Design review of a minibinder against a Desulfobacterales sensor histidine kinase

The target was a sensor histidine kinase from Desulfobacterales, possibly a single domain of the protein.

Target sequence: MDINGENALKFSGKMTASISHELKNVLAIINENAGLLEDLCAMAEGGRPVDPGRIKTAAGKMIKQVQRGDRIISRLNKFAHSVDDLDCDVDVNDIILLVSGLSGRIALMRGINLETVQTSDPVIISTNPFLLETLIWLFLDFSMTAAGEGKTVSVTTGKQNENFVVRFSKLKGLAGMQRQSFPGENEESLLAALNATATVDSAAEEIVVSFN

Starting binder sequence: SEERRERIRERIRELSSGFQVMLANIEAGLRRLDEGNIEELAEDFREVLRNPEETVEILEEIIEDLEEELR

Co-folded model of the target and the binder:
Amino acid sequence: MDINGENALKFSGKMTASISHELKNVLAIINENAGLLEDLCAMAEGGRPVDPGRIKTAAGKMIKQVQRGDRIISRLNKFAHSVDDLDCDVDVNDIILLVSGLSGRIALMRGINLETVQTSDPVIISTNPFLLETLIWLFLDFSMTAAGEGKTVSVTTGKQNENFVVRFSKLKGLAGMQRQSFPGENEESLLAALNATATVDSAAEEIVVSFN
Amino acid sequence: SEERRERIRERIRELSSGFQVMLANIEAGLRRLDEGNIEELAEDFREVLRNPEETVEILEEIIEDLEEELR
Repeated sequence: MDINGENALKFSGKMTASISHELKNVLAIINENAGLLEDLCAMAEGGRPVDPGRIKTAAGKMIKQVQRGDRIISRLNKFAHSVDDLDCDVDVNDIILLVSGLSGRIALMRGINLETVQTSDPVIISTNPFLLETLIWLFLDFSMTAAGEGKTVSVTTGKQNENFVVRFSKLKGLAGMQRQSFPGENEESLLAALNATATVDSAAEEIVVSFN
Repeated sequence: SEERRERIRERIRELSSGFQVMLANIEAGLRRLDEGNIEELAEDFREVLRNPEETVEILEEIIEDLEEELR
């Protein structure tokens, strides 16, 4: 297994651990409220008055968790499909949304606010979707460290000098990390495989990945 | 392998179906509450209690297969 495969496996391990934790939490909350509802129904069967509002409240909490679970499953499905083809046309915005969604709990635990542009012009490239996800994750992970006191990472797409770009911005701690080896060997290997280059601009507080 | 990838896809569909079954039982219980049928209400919520363990097992199988596919 080469260095790109090793980084992709580590990325997958982090994402599946996050998915597992979130979905088990959804199921635990559903189970807790279902147990409460079973208890309330047993009281009513025994002739004791039960407020229908309590039943509706607990059921409402369960419905919200089912909806949250559906969103987690949708991301899992997209993630699993990203290994199907080694080369296909992808919208980079969709990849950013997927990786950002999968990283949501990790960002929350690190105290980082992830901002993505809700709408953007399509950025269609022919690439390996899973390696692209891995690259976006490595840059996002570093950017979360580089956010510094601002505690925000903004991820956007655009076009610069006729090349499609992904911009990691609002990195207020970036200047303090000039001695860090980033992009390092892991990032450079993925960049090369994806025909991409990266620029670190401490003055602009951003990192830009450019696709040729 | 293609066989493992197809198994992953099928298990994800099973996971999604399990969540839809939970939703259907919750909604059935709410309808029975409006009808005053307490005995059938309890059964709808008991069915929700059965789904979480099966759902966790399916999730764990998906994760194991994904890890093997990437090795």

All structures and outcomes described here were computed, and none was confirmed by experiment.

The first trial made Glu39Arg in the starting design, which served as the template, and the variant was predicted to bind the target far worse. Binder Glu39 sat in the loop between helices 1 and 2 and only grazed target Glu45. With arginine there, the binder could no longer be placed on the target with confidence. A positive charge near a glutamate might have looked attractive, and so faint an original contact did not explain so large a loss.

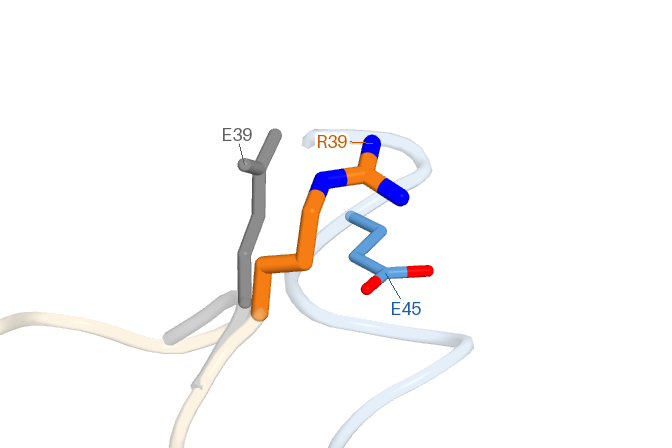
Glu39Arg beside target Glu45, with the old side chain in gray, the new one in orange and the target's residues in blue. Only one of the repeated predictions is pictured each time, with dashes for its possible hydrogen bonds; the text counts only contacts that most of the models share.

Phe19Ile, when compared with the template, produced looser predicted binding. The phenylalanine on binder helix 1 lay in a broad, greasy patch formed by target Leu23, Val26, Leu27, Val66, Gly69 and Ile73. Isoleucine reached only Val66 and Ile73, and the neighboring binder Gln20 lost its hydrogen bond to target Asp70, although binder Leu70 picked up target Val83. Hydrophobic character alone was apparently insufficient at a site that had room for a whole ring.

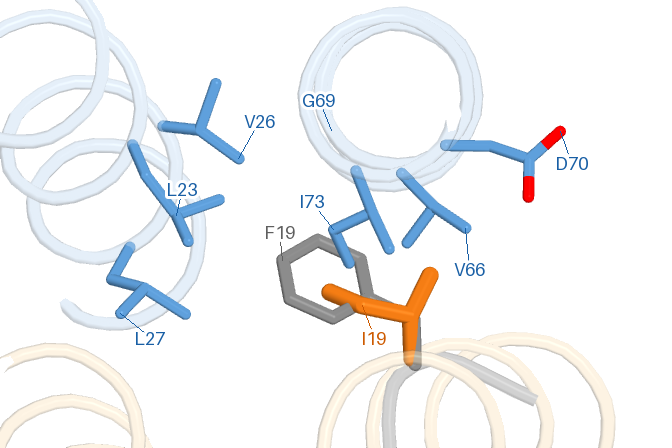
Phe19Ile with target Leu23, Val26, Leu27, Val66, Gly69, Asp70 and Ile73.

As a result of Val48Ile, predicted affinity was lost. Valine on binder helix 2 rested against target Met62, and isoleucine did the same without finding a new partner. The extra methyl group may have crowded a space that valine already filled, but the contacts showed no cause.

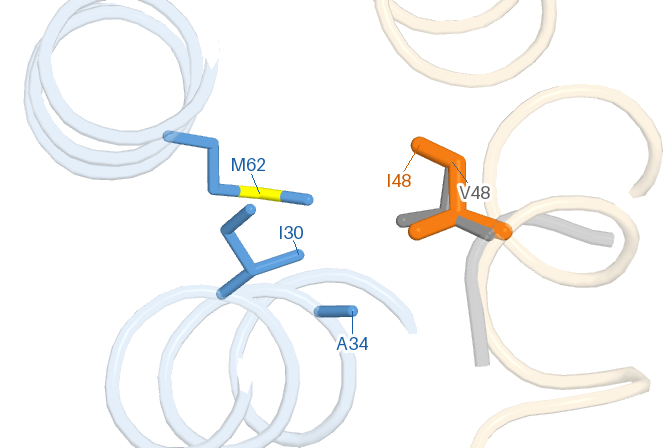
Val48Ile with target Ile30, Ala34 and Met62.

The Met22Ile variant appeared in the prediction to bind far less strongly than the template. Methionine on binder helix 1 had nestled against target Ile30, whereas isoleucine merely brushed Ile30 and Val66. A new contact between binder Leu66 and target Phe79 did not compensate. Methionine is long and flexible, and a shorter side chain that branches close to the backbone probably could not follow the same path to the target.

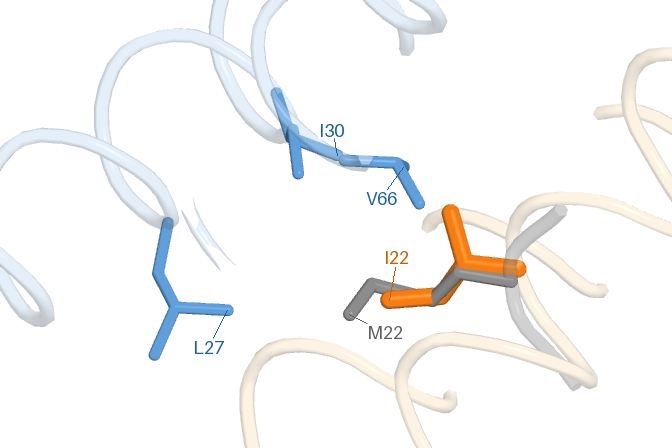
Met22Ile with target Leu27, Ile30 and Val66.

The next trial returned to the binder loop with Glu39Gln, and the variant was predicted to bind worse. Glutamine kept roughly the shape of glutamate without its charge and skimmed target Glu45 just as lightly. Elsewhere, binder Val56 met target Lys24 and binder Leu66 met target Phe79, so the contacts did not account for the decline. The acid may have mattered to the binder's own loop or to its overall charge.

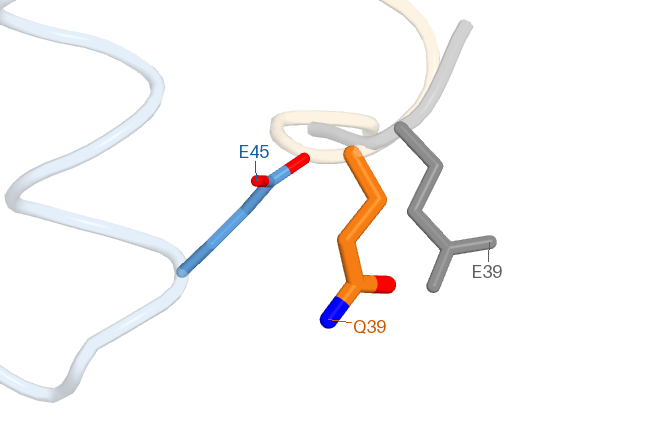
Glu39Gln beside target Glu45.

Leu49Phe gave weaker computed binding than the template. Binder Leu49, in the loop after helix 2, fitted against target Asn31, Ala34 and Glu38. The larger phenylalanine made only glancing contact with Asn31 and Ala34 and none with Glu38, while binder Leu70 gained target Val83. A rigid, flat ring seemed less able than a compact aliphatic group to settle against this stretch of target helix.

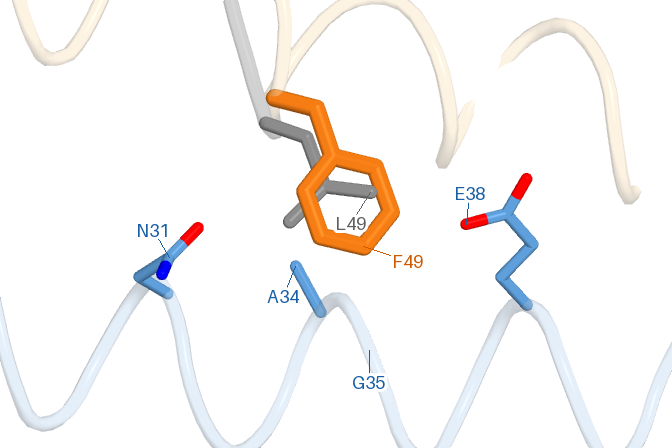
Leu49Phe with target Asn31, Ala34, Gly35 and Glu38.

With Arg46Tyr, modelled affinity fell. Arginine on binder helix 2 had formed a salt bridge with target Glu38, and tyrosine found no lasting partner on the target. The adjacent binder Phe45 exchanged target Cys41 for Ala59, and binder Val56 gained target Lys24. The likeliest explanation was that a neutral ring could not replace a long, positively charged side chain next to an acidic residue.

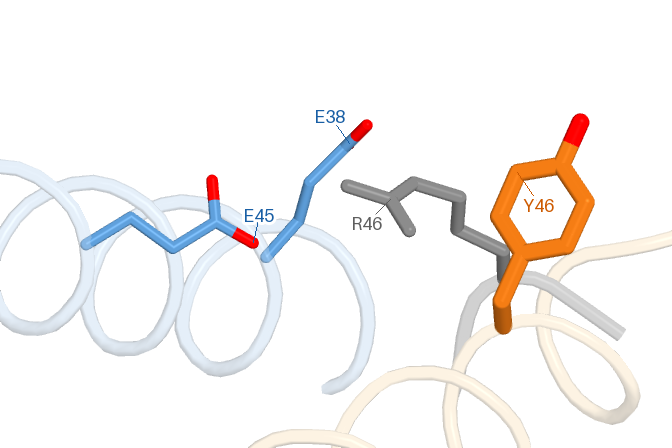
Arg46Tyr with target Glu38 and Glu45.

The Glu39Tyr variant was expected to bind less strongly than the template. Tyrosine did lie against target Glu45, which the binder's glutamate had hardly reached, and binder Leu66 gained target Phe79, but binder Phe45 lost target Cys41. Positive, neutral polar and aromatic replacements had now all fallen short at this loop position. That suggested a role for the glutamate that direct contact with the target did not capture.

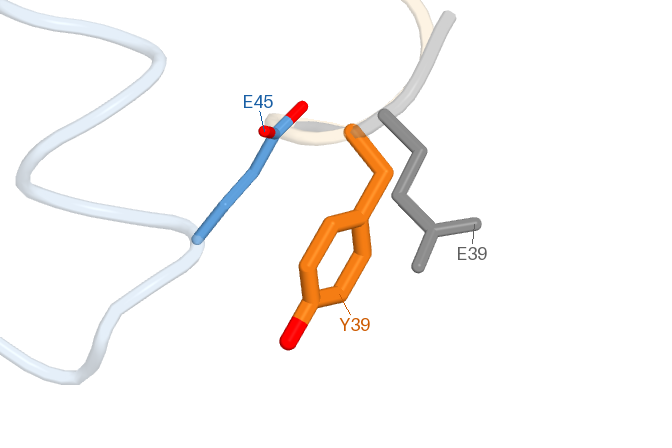
Glu39Tyr beside target Glu45.

Arg5Lys came next, and the variant was predicted to bind better. Near the start of binder helix 1, arginine had only brushed target Val83 and Asp84. Lysine lay against Asp84 and donated a hydrogen bond to its backbone. Binder Leu70 also gained target Leu9 and Val83, while binder Arg9 lost target His81 and binder Val48 lost target Met62. Lysine kept the positive charge, and its smaller tip may have approached the backbone more easily than a broad guanidinium group. This variant became the template.

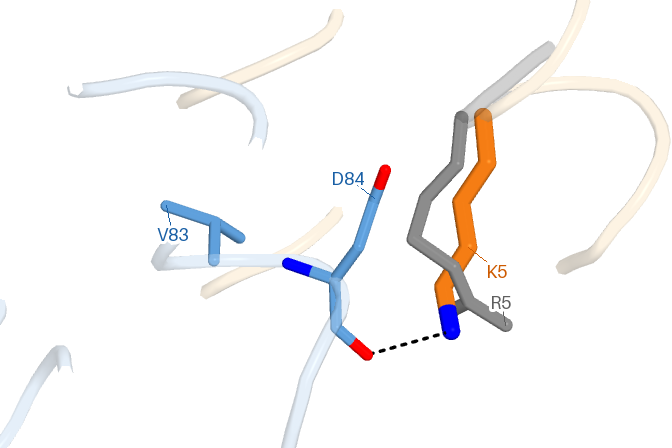
Arg5Lys with target Val83 and Asp84.

Ile62Leu, set against the new template, produced much looser predicted binding. Isoleucine on binder helix 3 sat firmly against target Leu76, which leucine hardly reached. Binder Lys5 no longer rested on target Asp84, and binder Val48 and Leu49 lost target Ala34 and Asn31, respectively. Binder Arg9, Val48 and Val56 gained target His81, Met62 and Leu27, in that order. Since the two side chains are isomers, the position of the branch probably mattered, perhaps also for how the binder's helices sat together.

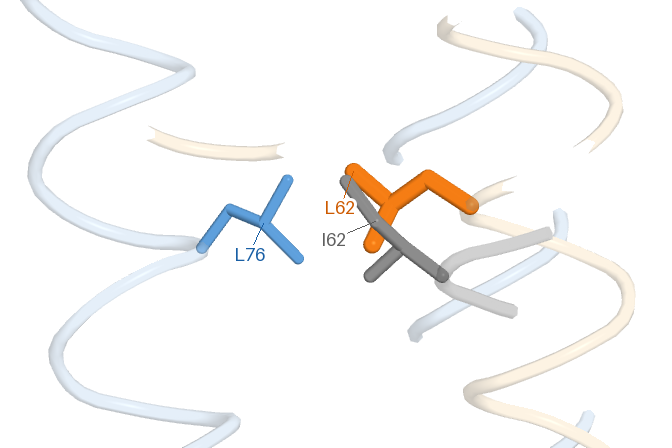
Ile62Leu beside target Leu76.

Phe19Ser cost a large amount of predicted affinity. With serine in place of the binder ring that had spanned target Leu23, Val26, Leu27, Val66, Gly69 and Ile73, no reliable arrangement of the complex emerged. Isoleucine had kept part of this patch covered, whereas a small polar side chain would leave it essentially bare. Together, the two mutations pointed to Phe19 as a hydrophobic anchor.

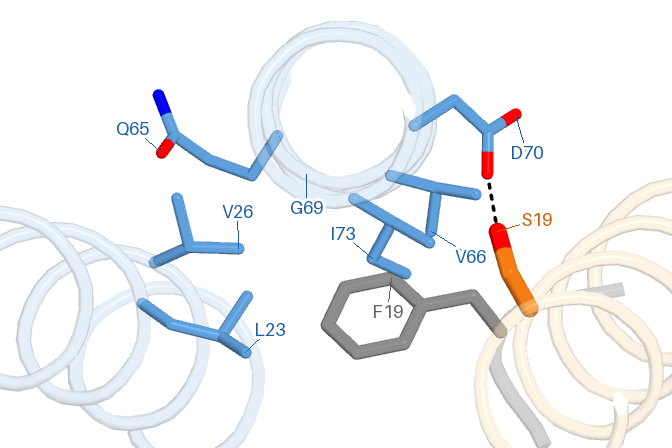
Phe19Ser with target Leu23, Val26, Gln65, Val66, Gly69, Asp70 and Ile73.

The Leu33Phe variant seemed, by computation, to bind more strongly than the template. Near the end of binder helix 1, both side chains lay against target Pro52, Ile55 and Lys56. The ring plausibly covered more of the same surface, since proline and the carbon chain of lysine both suit an aromatic face. Helix 2 contacts changed too: binder Ala42 gained target Glu38 and Ala42, and binder Val48 regained target Met62. Binder Phe45 lost target Ile55, and binder Val48 and Leu49 lost target Ala34. The mutation joined Arg5Lys in the template.

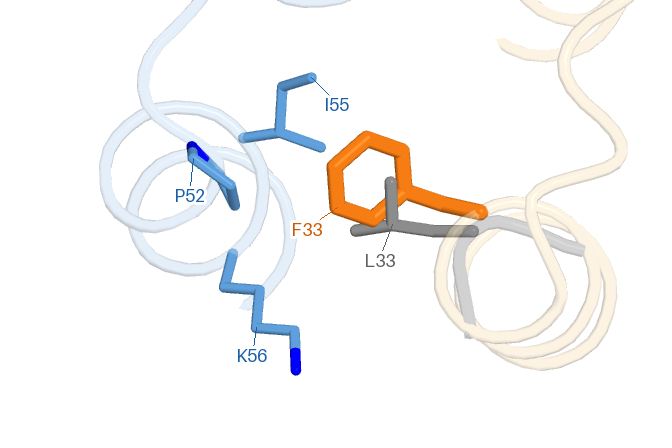
Leu33Phe with target Pro52, Ile55 and Lys56.

Leu49Ile gave a variant predicted to bind better. In the template, this binder loop residue by then lay against target Leu27, Ile30 and Asn31, and isoleucine kept those partners. Binder Leu66 gained target Phe79, while binder Phe33 lost target Lys56 and the salt bridge from binder Arg46 to target Glu38 disappeared. These changes did not clearly explain the gain. Given the earlier phenylalanine result, the site may have preferred a compact aliphatic shape, with isoleucine the closer fit. The mutation was carried forward.

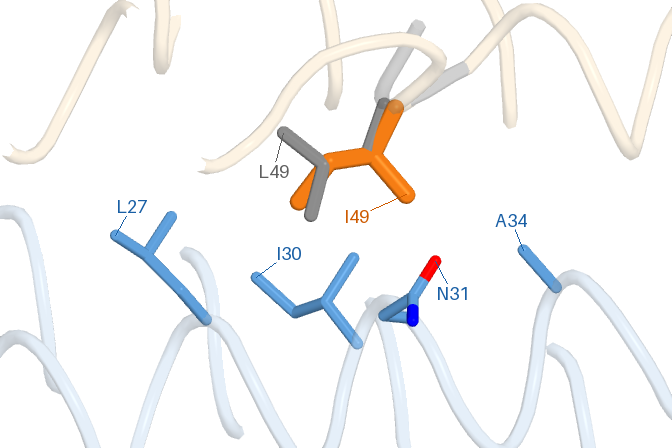
Leu49Ile with target Leu27, Ile30, Asn31 and Ala34.

Pro52Ala led to far weaker modelled binding than the template. Proline at the start of binder helix 3 only grazed target Leu27, and alanine grazed Leu27 and Asn31. The wider changes lay elsewhere: binder Phe19 lost target Leu23, and binder Ala42 lost target Glu38 and Ala42, while binder Arg9, Met22 and Phe33 gained target His81, Leu27 and Lys56, respectively. Proline restricts the backbone and often starts a helix, so it may have been holding the binder in a suitable shape.

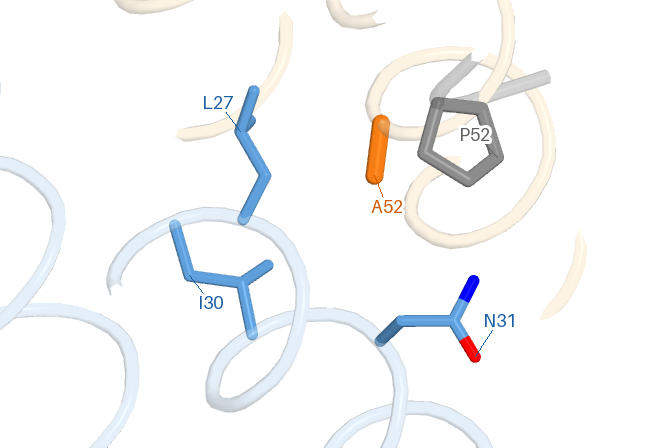
Pro52Ala with target Leu27, Ile30 and Asn31.

As a result of Ala42Arg, predicted affinity dropped sharply. Alanine on binder helix 2 sat close against target Glu38, Cys41 and Ala42. Arginine kept only Cys41 and formed a salt bridge with target Glu45. Binder Arg46 recovered its salt bridge to target Glu38, and binder Phe33 regained target Lys56. However, binder Ile38 lost target Ala44, and hydrogen bonds were lost from the backbone of binder Glu40 to target Glu45 and from binder Arg46 to target Asn31. The long side chain probably disturbed a close fit that was worth more than the added salt bridges.

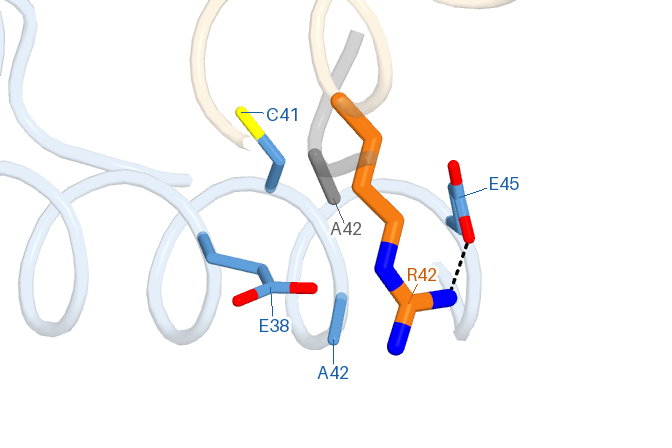
Ala42Arg with target Glu38, Cys41, Ala42 and Glu45.

The best design overall carried Arg5Lys, Leu33Phe and Leu49Ile. It was predicted to bind far better than the starting design, with a confidently modelled interface.

Final binder sequence: SEERKERIRERIRELSSGFQVMLANIEAGLRRFDEGNIEELAEDFREVIRNPEETVEILEEIIEDLEEELR

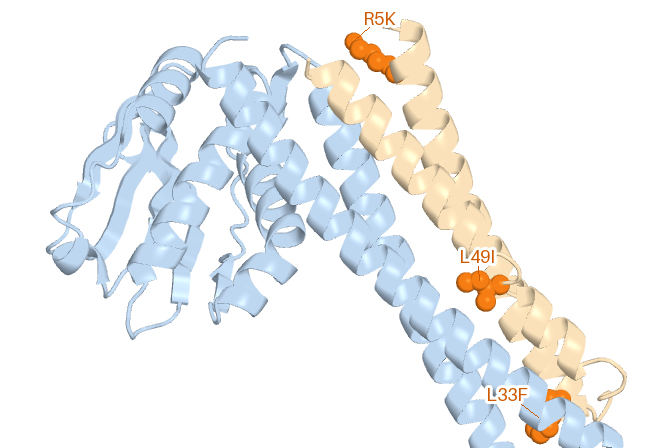
The whole final complex, with the target in pale blue, the binder in pale orange and the side chains that differ from the start as orange spheres.

For this target, the predictions favored a long hydrophobic interface with closely matched side chains. On binder helix 1, they favored an aromatic ring at position 19 over the patch around target Val26, Val66 and Ile73, flexible methionine at 22 against target Ile30, and phenylalanine at 33 against target Pro52 and Ile55. Further along the binder, they favored a small alanine at 42 by target Cys41, valine at 48 by target Met62, isoleucine at 49 by target Leu27 and Ile30, and isoleucine at 62 against target Leu76.

Among polar positions, the predictions preferred binder Lys5 near target Asp84 and binder Arg46 near target Glu38 and Asn31. Binder Gln20, Arg9, Asp34 and Glu60 paired with target Asp70, Asp84, Lys56 and Lys24, respectively, but were never varied. Binder Glu39 and Pro52 appeared worth keeping despite their faint contact with the target. The predictions argued against shrinking position 19, adding bulk at 42 or 48, putting a ring at 46 or 49, and assuming that similar aliphatic residues were interchangeable or that a new salt bridge would make up for lost packing.